An antibody Fv against a cyanobacterial anti-sigma factor antagonist

The starting design is an antibody Fv that sits with its heavy-chain loops over helices and loops of the target, an anti-sigma factor antagonist from Cyanophyceae, and its light chain alongside. Every structure and binding effect here comes from computation, not experiment.

Target: MMQTMTAPRATVIRPNGHFNAANAADFQQYLTAEVTQATHDCVVVNLEQVESMDSAGLMVLVHGLRVAQSLGKSFHLCSVAPSIRIIFELTQLDSVFEILDTPIEVTAA

Starting design: VH: EVQLQQSGAELVRPGALVKLSCKASGFNVKFQYMHWVKQRPEQGLEWIGRILLFLESLIYDPKFQGKASITADTSSNTAYLQLSSLTSEDTAVYYCARTIAKYSPRGMDYWGQGTSVTVSS VL: DIQMTQSPASLSVSVGETVTITCRASENINNYLAWYQQKQGKSPQLLVYAASNLADGVPSRFSGSGSGTQYSLKINSLQSEDFGNYYCQHLADYRPLTFGGGTKLEIK

Here is the predicted structure of the unmutated complex.
Amino acid sequence: MMQTMTAPRATVIRPNGHFNAANAADFQQYLTAEVTQATHDCVVVNLEQVESMDSAGLMVLVHGLRVAQSLGKSFHLCSVAPSIRIIFELTQLDSVFEILDTPIEVTAA
Amino acid sequence: EVQLQQSGAELVRPGALVKLSCKASGFNVKFQYMHWVKQRPEQGLEWIGRILLFLESLIYDPKFQGKASITADTSSNTAYLQLSSLTSEDTAVYYCARTIAKYSPRGMDYWGQGTSVTVSS
Amino acid sequence: DIQMTQSPASLSVSVGETVTITCRASENINNYLAWYQQKQGKSPQLLVYAASNLADGVPSRFSGSGSGTQYSLKINSLQSEDFGNYYCQHLADYRPLTFGGGTKLEIK
Repeated sequence: MMQTMTAPRATVIRPNGHFNAANAADFQQYLTAEVTQATHDCVVVNLEQVESMDSAGLMVLVHGLRVAQSLGKSFHLCSVAPSIRIIFELTQLDSVFEILDTPIEVTAA
Repeated sequence: EVQLQQSGAELVRPGALVKLSCKASGFNVKFQYMHWVKQRPEQGLEWIGRILLFLESLIYDPKFQGKASITADTSSNTAYLQLSSLTSEDTAVYYCARTIAKYSPRGMDYWGQGTSVTVSS
Repeated sequence: DIQMTQSPASLSVSVGETVTITCRASENINNYLAWYQQKQGKSPQLLVYAASNLADGVPSRFSGSGSGTQYSLKINSLQSEDFGNYYCQHLADYRPLTFGGGTKLEIK
């Protein structure tokens, strides 16, 4: 019996705390470093532990997506709370980000 | 209501250049992935590439590099496909379509009606 | 690039029969797969997204299934309006979003 497994592996990034103007620069540096250093071409940002987000925080995610695309890596979000999803919808960025309903299926490592 | 309205049929000579348009209504082309798809007569679908204008992000299938150029314009809410150095192999129907990545990657949920390009000597 | 192998290339069946079309990806696409129907002279129309979700307005006789590299579209109790061409497409990550070769579904 021949067993062939070909699957994209994923790097899961799990930020915590507040994604806001006070912390945006630190989160941008953190996210950029993780996307750049990720050994896999699939990056998943799990927002489960993010307590709040404003427009500055949202732009950190936009920057992360831009960096990932420039490096040929996919960029996904998961575990986005309903209150945060509304912010994506109001800014029309829900059409830009791939937001996964079930994060487990893209998690590898 | 979402609609994609494409420009009319083109009859062009080999070596020429053509620019096809796809006007969107019901959504803002700046924030959605706009795709172009080729279908030669009695053939399958070939993905050409896509643009996300908000990020200035362009991806092409390698076999269309140098042949196709995709742009979009927010003021007219229109995506464009330019084809250069036309040959008989470029005779096809060209579709525009959009995807949105709201909850999981959705397929191309709205398509234009297609634009026929005929390259004849 | 991710290659999509679709089978069969054509299928001749009668109204009322059940049809299964398959699509194999050259690597895991994590259920990022869509199915389209194209009737002669018309634009393609989305049937299934994310492997198993029916698009709005698609009859429940259509269903998608699969995971990893193997995916299927099933049409139960085929109707006369279901004849035409069917295509799969992967939408995994940043690589070209290639289509399968298509399946022509003809009335027997």

Binder residues carry H: or L: for heavy or light chain, and target residues have no prefix. Numbering is sequential along each chain, not Kabat-style.

CDR-H1 and CDR-H2 cover a hydrophobic patch of V62, L65, L93 and V96, with H:Y33 and H:S57 hydrogen-bonding to Q69. CDR-H3 runs beside D94, S95 and E98, and the light chain reaches D41, G72, K73 and H76. Each variant is built on and compared with the working design, the best so far.

Q: H:A101 rests against E98, while H:S104 and H:P105 graze I99 and E98, respectively. In which direction does H:A101P + H:S104T + H:P105S push predicted binding?

A: Downward. The variant cannot be placed reliably. Relocating a proline may reshape CDR-H3, but the mutations cannot be judged separately.

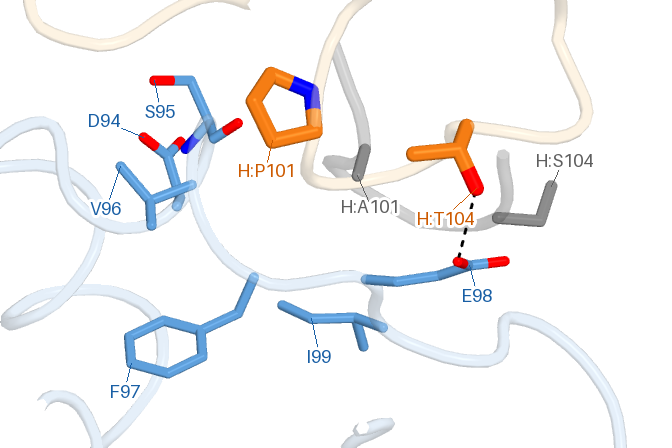
H:A101P and H:S104T near target residues D94 to I99, with old side chains gray, new ones orange and the target's residues blue. The close-ups each come from a single predicted structure, whose polar contacts are dashed; a bond that most other predictions lack is treated as absent in the text.

Q: H:L55 lies against L65 and R66, its backbone hydrogen-bonded to R66, and L:D93 brushes S74. Is H:L55D + L:D93L predicted to harm or help the complex?

A: Harm it, and the binding mode is uncertain. A carboxylate beside hydrophobic L65 could be costly despite the nearby arginine, though L:D93L may contribute.

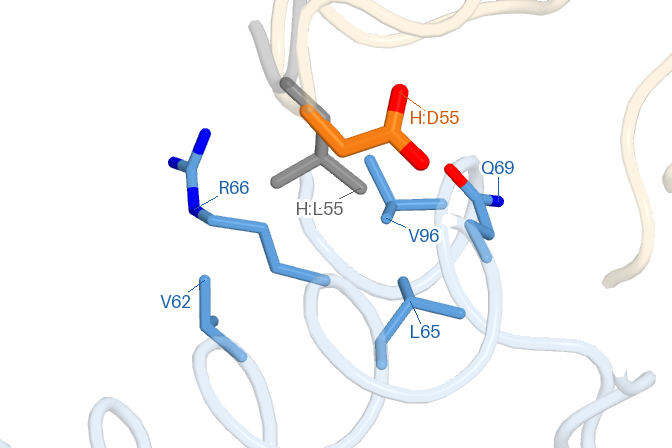
H:L55D overlaid on the earlier pose, near V62, L65, R66, Q69 and V96.

Q: H:Y103, in CDR-H3, leans on the target's D101. Is H:Y103N worth pursuing for binding?

A: No, it is predicted to bind worse. No dependable pose emerges, but asparagine plausibly offers too little surface to replace the ring.

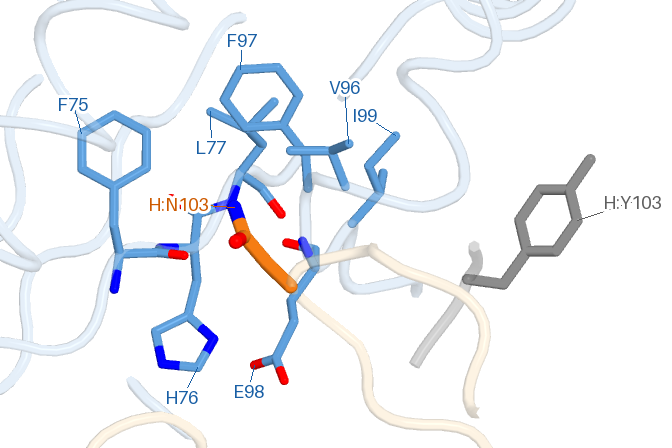
H:Y103N overlaid on the earlier pose, near F75 to L77 and V96 to I99.

Q: L:Y94, in CDR-L3, covers D41, G72 and K73. Report the expected outcome of L:Y94L relative to the working design.

A: Likely impaired, with no trustworthy placement. A flat ring with a polar tip may suit these polar loops better than branched leucine.

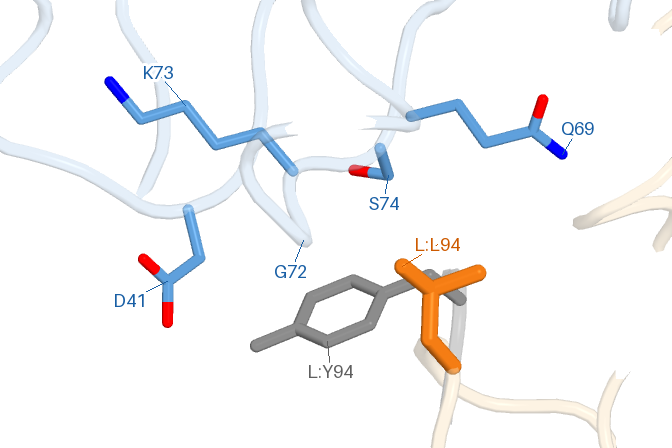
L:Y94L near D41, Q69, G72, K73 and S74.

Q: H:K102 meets D94 through packing, a salt bridge and a backbone hydrogen bond. Could you please say whether H:K102R is favourable for binding?

A: No, it is predicted to be unfavourable. The charge is conserved, and the pose is too uncertain to show what changes.

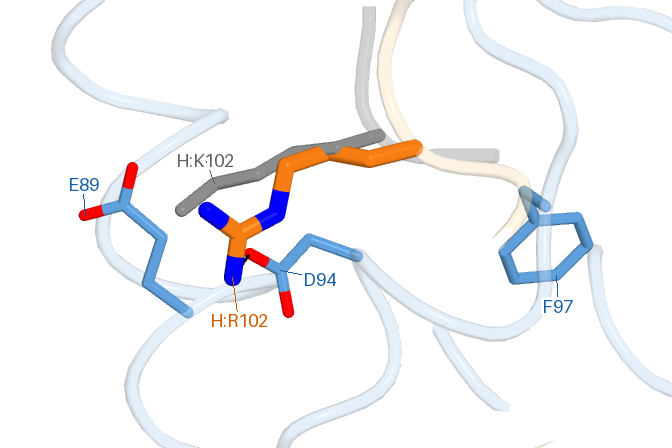
H:K102R near E89, D94 and F97.

Q: H:I100, in CDR-H3, sits against S95. In which direction does H:I100D move predicted binding?

A: Upward. Aspartate keeps the contact and adds a hydrogen bond to S95, so a polar partner seems to suit this serine better than a hydrocarbon. The working design takes on H:I100D.

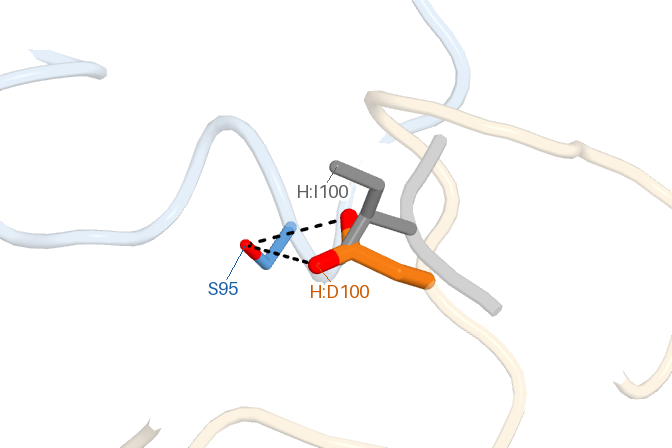
H:I100D beside S95.

Q: H:Q32 skims S95, and L:D93 now rests on S74. Is H:Q32F + L:D93R expected to be harmful or helpful?

A: Very harmful, and no convincing pose is found. Both side chains grow and might crowd the interface, but neither can be singled out.

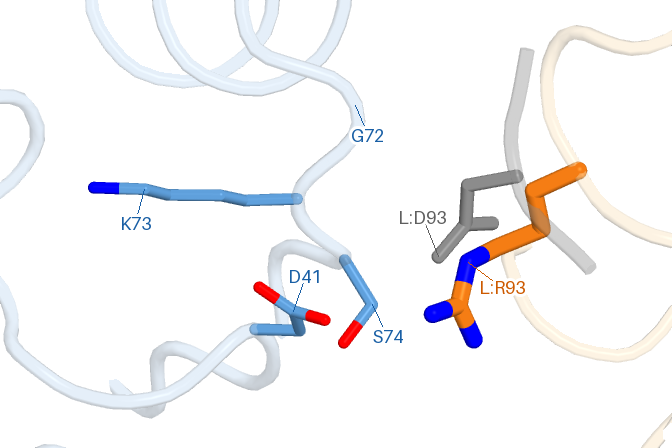
L:D93R near D41, G72, K73 and S74.

Q: H:L52 contacts V96, L:N30 grazes P8, and L:D93 lies against S74. Is H:L52Q + L:N30V + L:D93H worth pursuing?

A: Yes, it is predicted to bind better. H:Q52 and L:H93 keep their partners, and L:V30 settles against P8. Elsewhere, H:L55 and H:A101 reach V96, and H:E56 forms a salt bridge with R66. The gain may reflect closer seating overall, with no single mutation shown to be responsible. All three enter the working design.

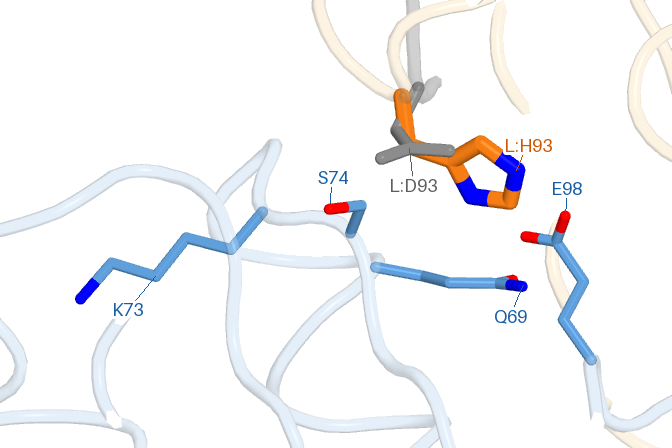
L:D93H near Q69, K73, S74 and E98.

Q: H:D100 touches and hydrogen-bonds to S95. Report the expected outcome of H:D100T.

A: Likely comparable. Threonine only brushes S95, so the hydrogen bond appears dispensable and may not be the whole reason aspartate helped. The working design keeps H:D100.

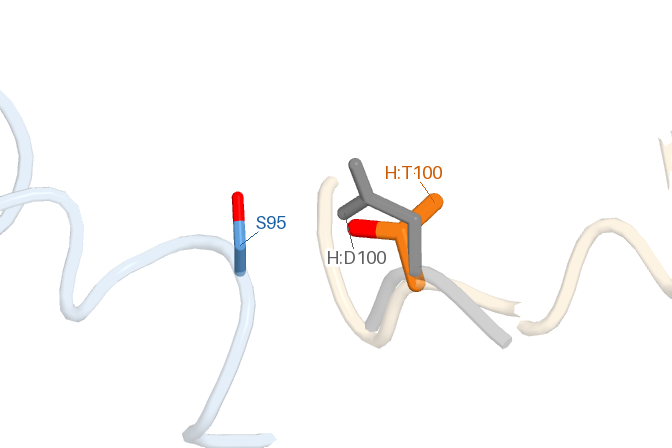
H:D100T beside S95.

Q: In the current working design, H:K102 retains its packing, salt bridge and backbone bond with D94. Would you mind saying whether H:K102R is favourable here?

A: No, the prediction is again unfavourable. Arginine reproduces those interactions, but neighbouring H:A101 loses V96. The bulkier guanidinium group may disturb how the loop lies, which could account for both arginine results.

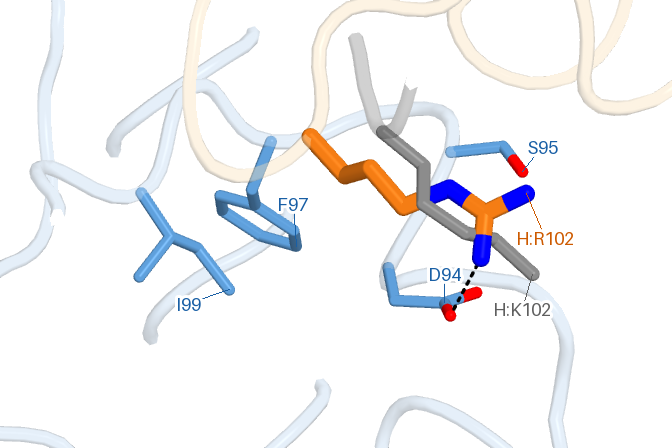
H:K102R near D94, S95, F97 and I99.

Q: H:F54 lies over V62 and L93, while H:T99 has no consistent target contact. Which way does H:F54I + H:T99I push predicted binding?

A: Upward. H:I54 only grazes V62 and L93, and H:I99 has no lasting contact either. H:E56 gains packing against R66 and L:Y94 against G72, while H:F31 loses L93 and V96. These contacts do not clearly explain the gain or assign it to either mutation. Both join the working design.

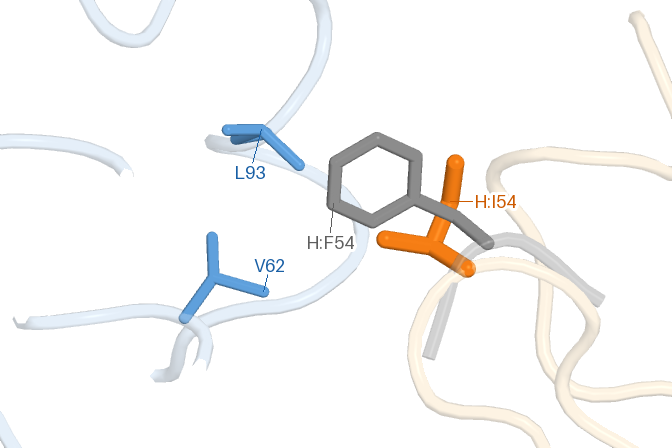
H:F54I near V62 and L93.

Q: H:F31, in CDR-H1, rests against Q92. Is H:F31W harmful or helpful to the modelled complex?

A: Harmful. Tryptophan still meets Q92, so its larger ring finds no new partner, but the contacts do not explain the decline.

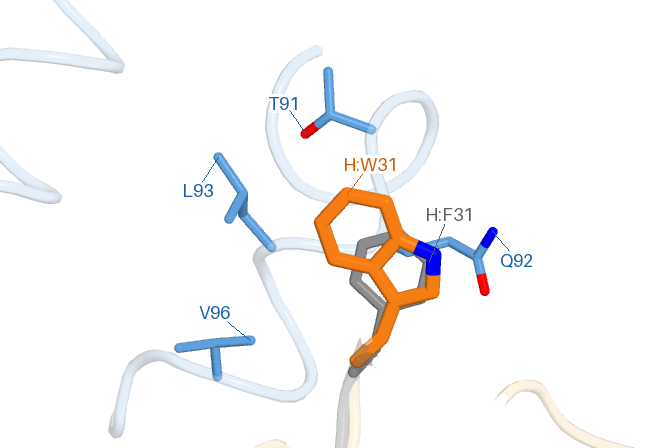
H:F31W near T91, Q92, L93 and V96.

Q: H:E56 lies along R66 in a salt bridge, H:D100 hydrogen-bonds to S95, and L:Y32 touches and hydrogen-bonds to H76. Is H:E56W + H:D100T + L:Y32T worth pursuing?

A: No, it is predicted to bind far worse, and the pose shifts. H:W56 merely skims R66, L:T32 lets go of H76, and L:Y94 loses D41. H:T100 does hydrogen-bond to S95, and new contacts form with R66, E89 and E98, without making up the loss. Since H:D100T alone was neutral earlier, the other two mutations are the likelier causes.

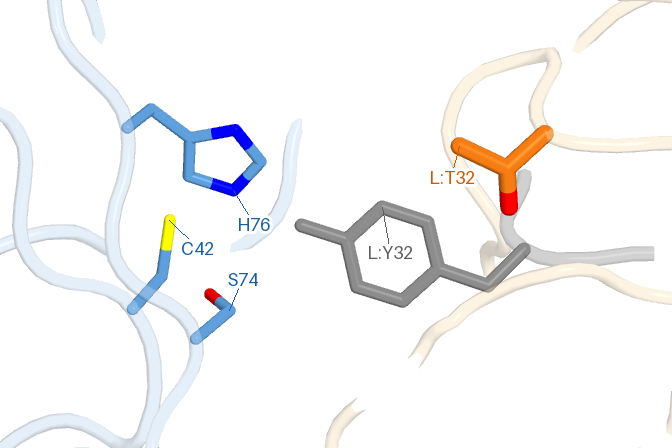
L:Y32T near C42, S74 and H76.

Q: H:Q32 grazes S95, H:A101 nestles against S95 and V96 with a backbone hydrogen bond to S95, and L:V30 now has no regular contact. Report the expected outcome of H:Q32F + H:A101P + L:V30G.

A: Likely much impaired. H:F32 presses on S95 and L:G30 stays out of contact. H:P101 touches S95 and E98 but loses V96 and the backbone bond. H:F31 and H:I54 gain hydrophobic contacts, while H:R50 loses its hydrogen bond to Q69, H:Q52 its contact with V96, and H:D100 its packing against S95. Proline, lacking an amide hydrogen, is a plausible cause, although H:Q32F has now appeared in both this and an earlier steep decline.

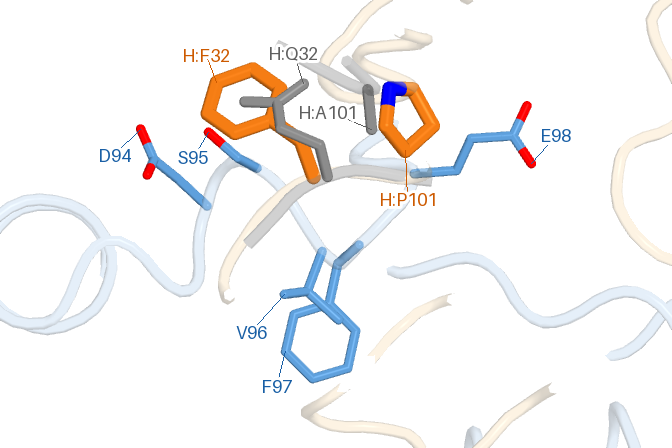
H:A101P and H:Q32F near D94 to E98.

Q: H:S57 hydrogen-bonds to Q69, and H:A101 holds S95 and V96 as before. Could you tell me whether H:S57T + H:A101P is favourable?

A: No, it is predicted to be unfavourable. H:T57 keeps the bond to Q69, while H:P101 retains only side-on contact with S95. H:K102 also loses its backbone bond to D94, and H:E56 its packing against R66. This suggests that proline disrupts CDR-H3, consistent with every variant containing H:A101P, though it is never tested alone.

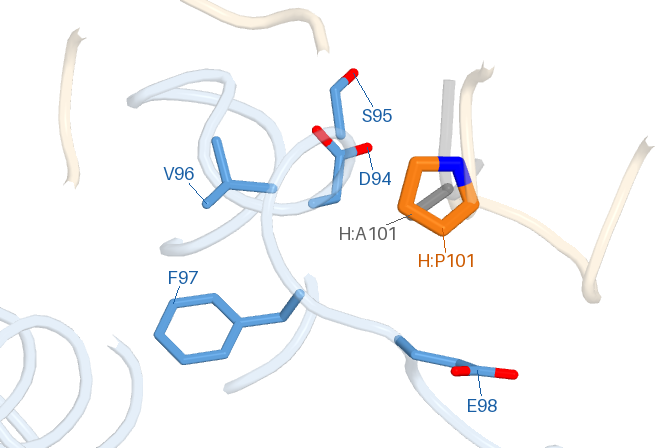
H:A101P near D94 to E98.

Q: H:D100 still sits against S95 and hydrogen-bonds to it. In which direction does H:D100S push predicted binding?

A: Downward. Serine makes only glancing contact with S95. So did threonine, which was neutral in an earlier background, so contacts alone do not separate them. Serine may simply be too small.

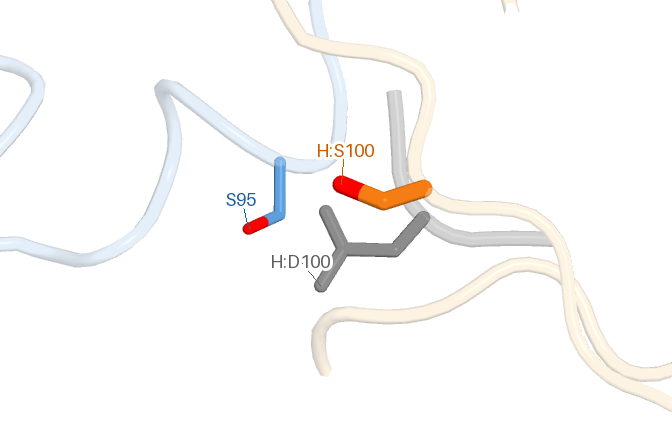
H:D100S beside S95.

The best design overall carries H:L52Q + H:F54I + H:T99I + H:I100D + L:N30V + L:D93H. It is predicted to bind far better than the start, with moderate confidence in the modelled interface.

Final design: VH: EVQLQQSGAELVRPGALVKLSCKASGFNVKFQYMHWVKQRPEQGLEWIGRIQLILESLIYDPKFQGKASITADTSSNTAYLQLSSLTSEDTAVYYCARIDAKYSPRGMDYWGQGTSVTVSS VL: DIQMTQSPASLSVSVGETVTITCRASENIVNYLAWYQQKQGKSPQLLVYAASNLADGVPSRFSGSGSGTQYSLKINSLQSEDFGNYYCQHLAHYRPLTFGGGTKLEIK

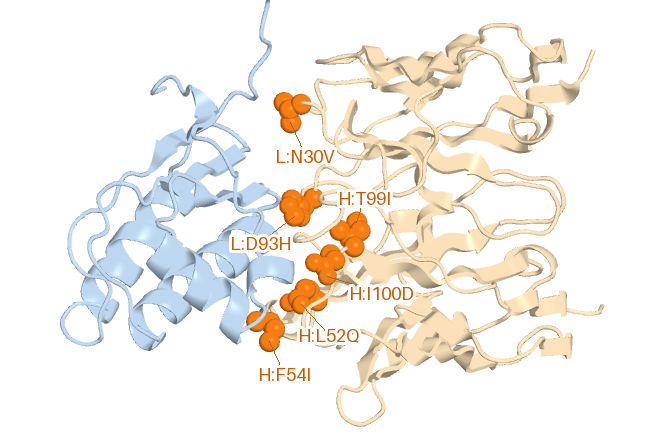
The final complex, with the target pale blue, the binder pale orange and side chains that differ from the start as orange spheres.

The predictions favor a binder that follows the target's D94 to V96 stretch closely. That means a mid-sized polar residue at H:100 (aspartate, or threonine about equally), alanine at H:101 with its backbone free to bond, and lysine at H:102 facing D94. Nearby, H:R106 pairs with E98.

Along the neighbouring helix, the favored design places hydrophobic H:L55 against L65 and V96, acidic H:E56 against R66, and the hydrogen-bonding H:Y33, H:R50 and H:S57 around Q69. Phenylalanine suits H:31 beside Q92, and tyrosine suits H:103 and L:94, with L:Y32 holding H76. A ring at H:54 appears unnecessary.

The predictions disfavor tryptophan at H:31, isoleucine or serine at H:100, arginine at H:102, asparagine at H:103 and leucine at L:94. On evidence from combined mutations only, they also argue against proline at H:101, phenylalanine at H:32, aspartate at H:55, and giving up H:E56 or L:Y32.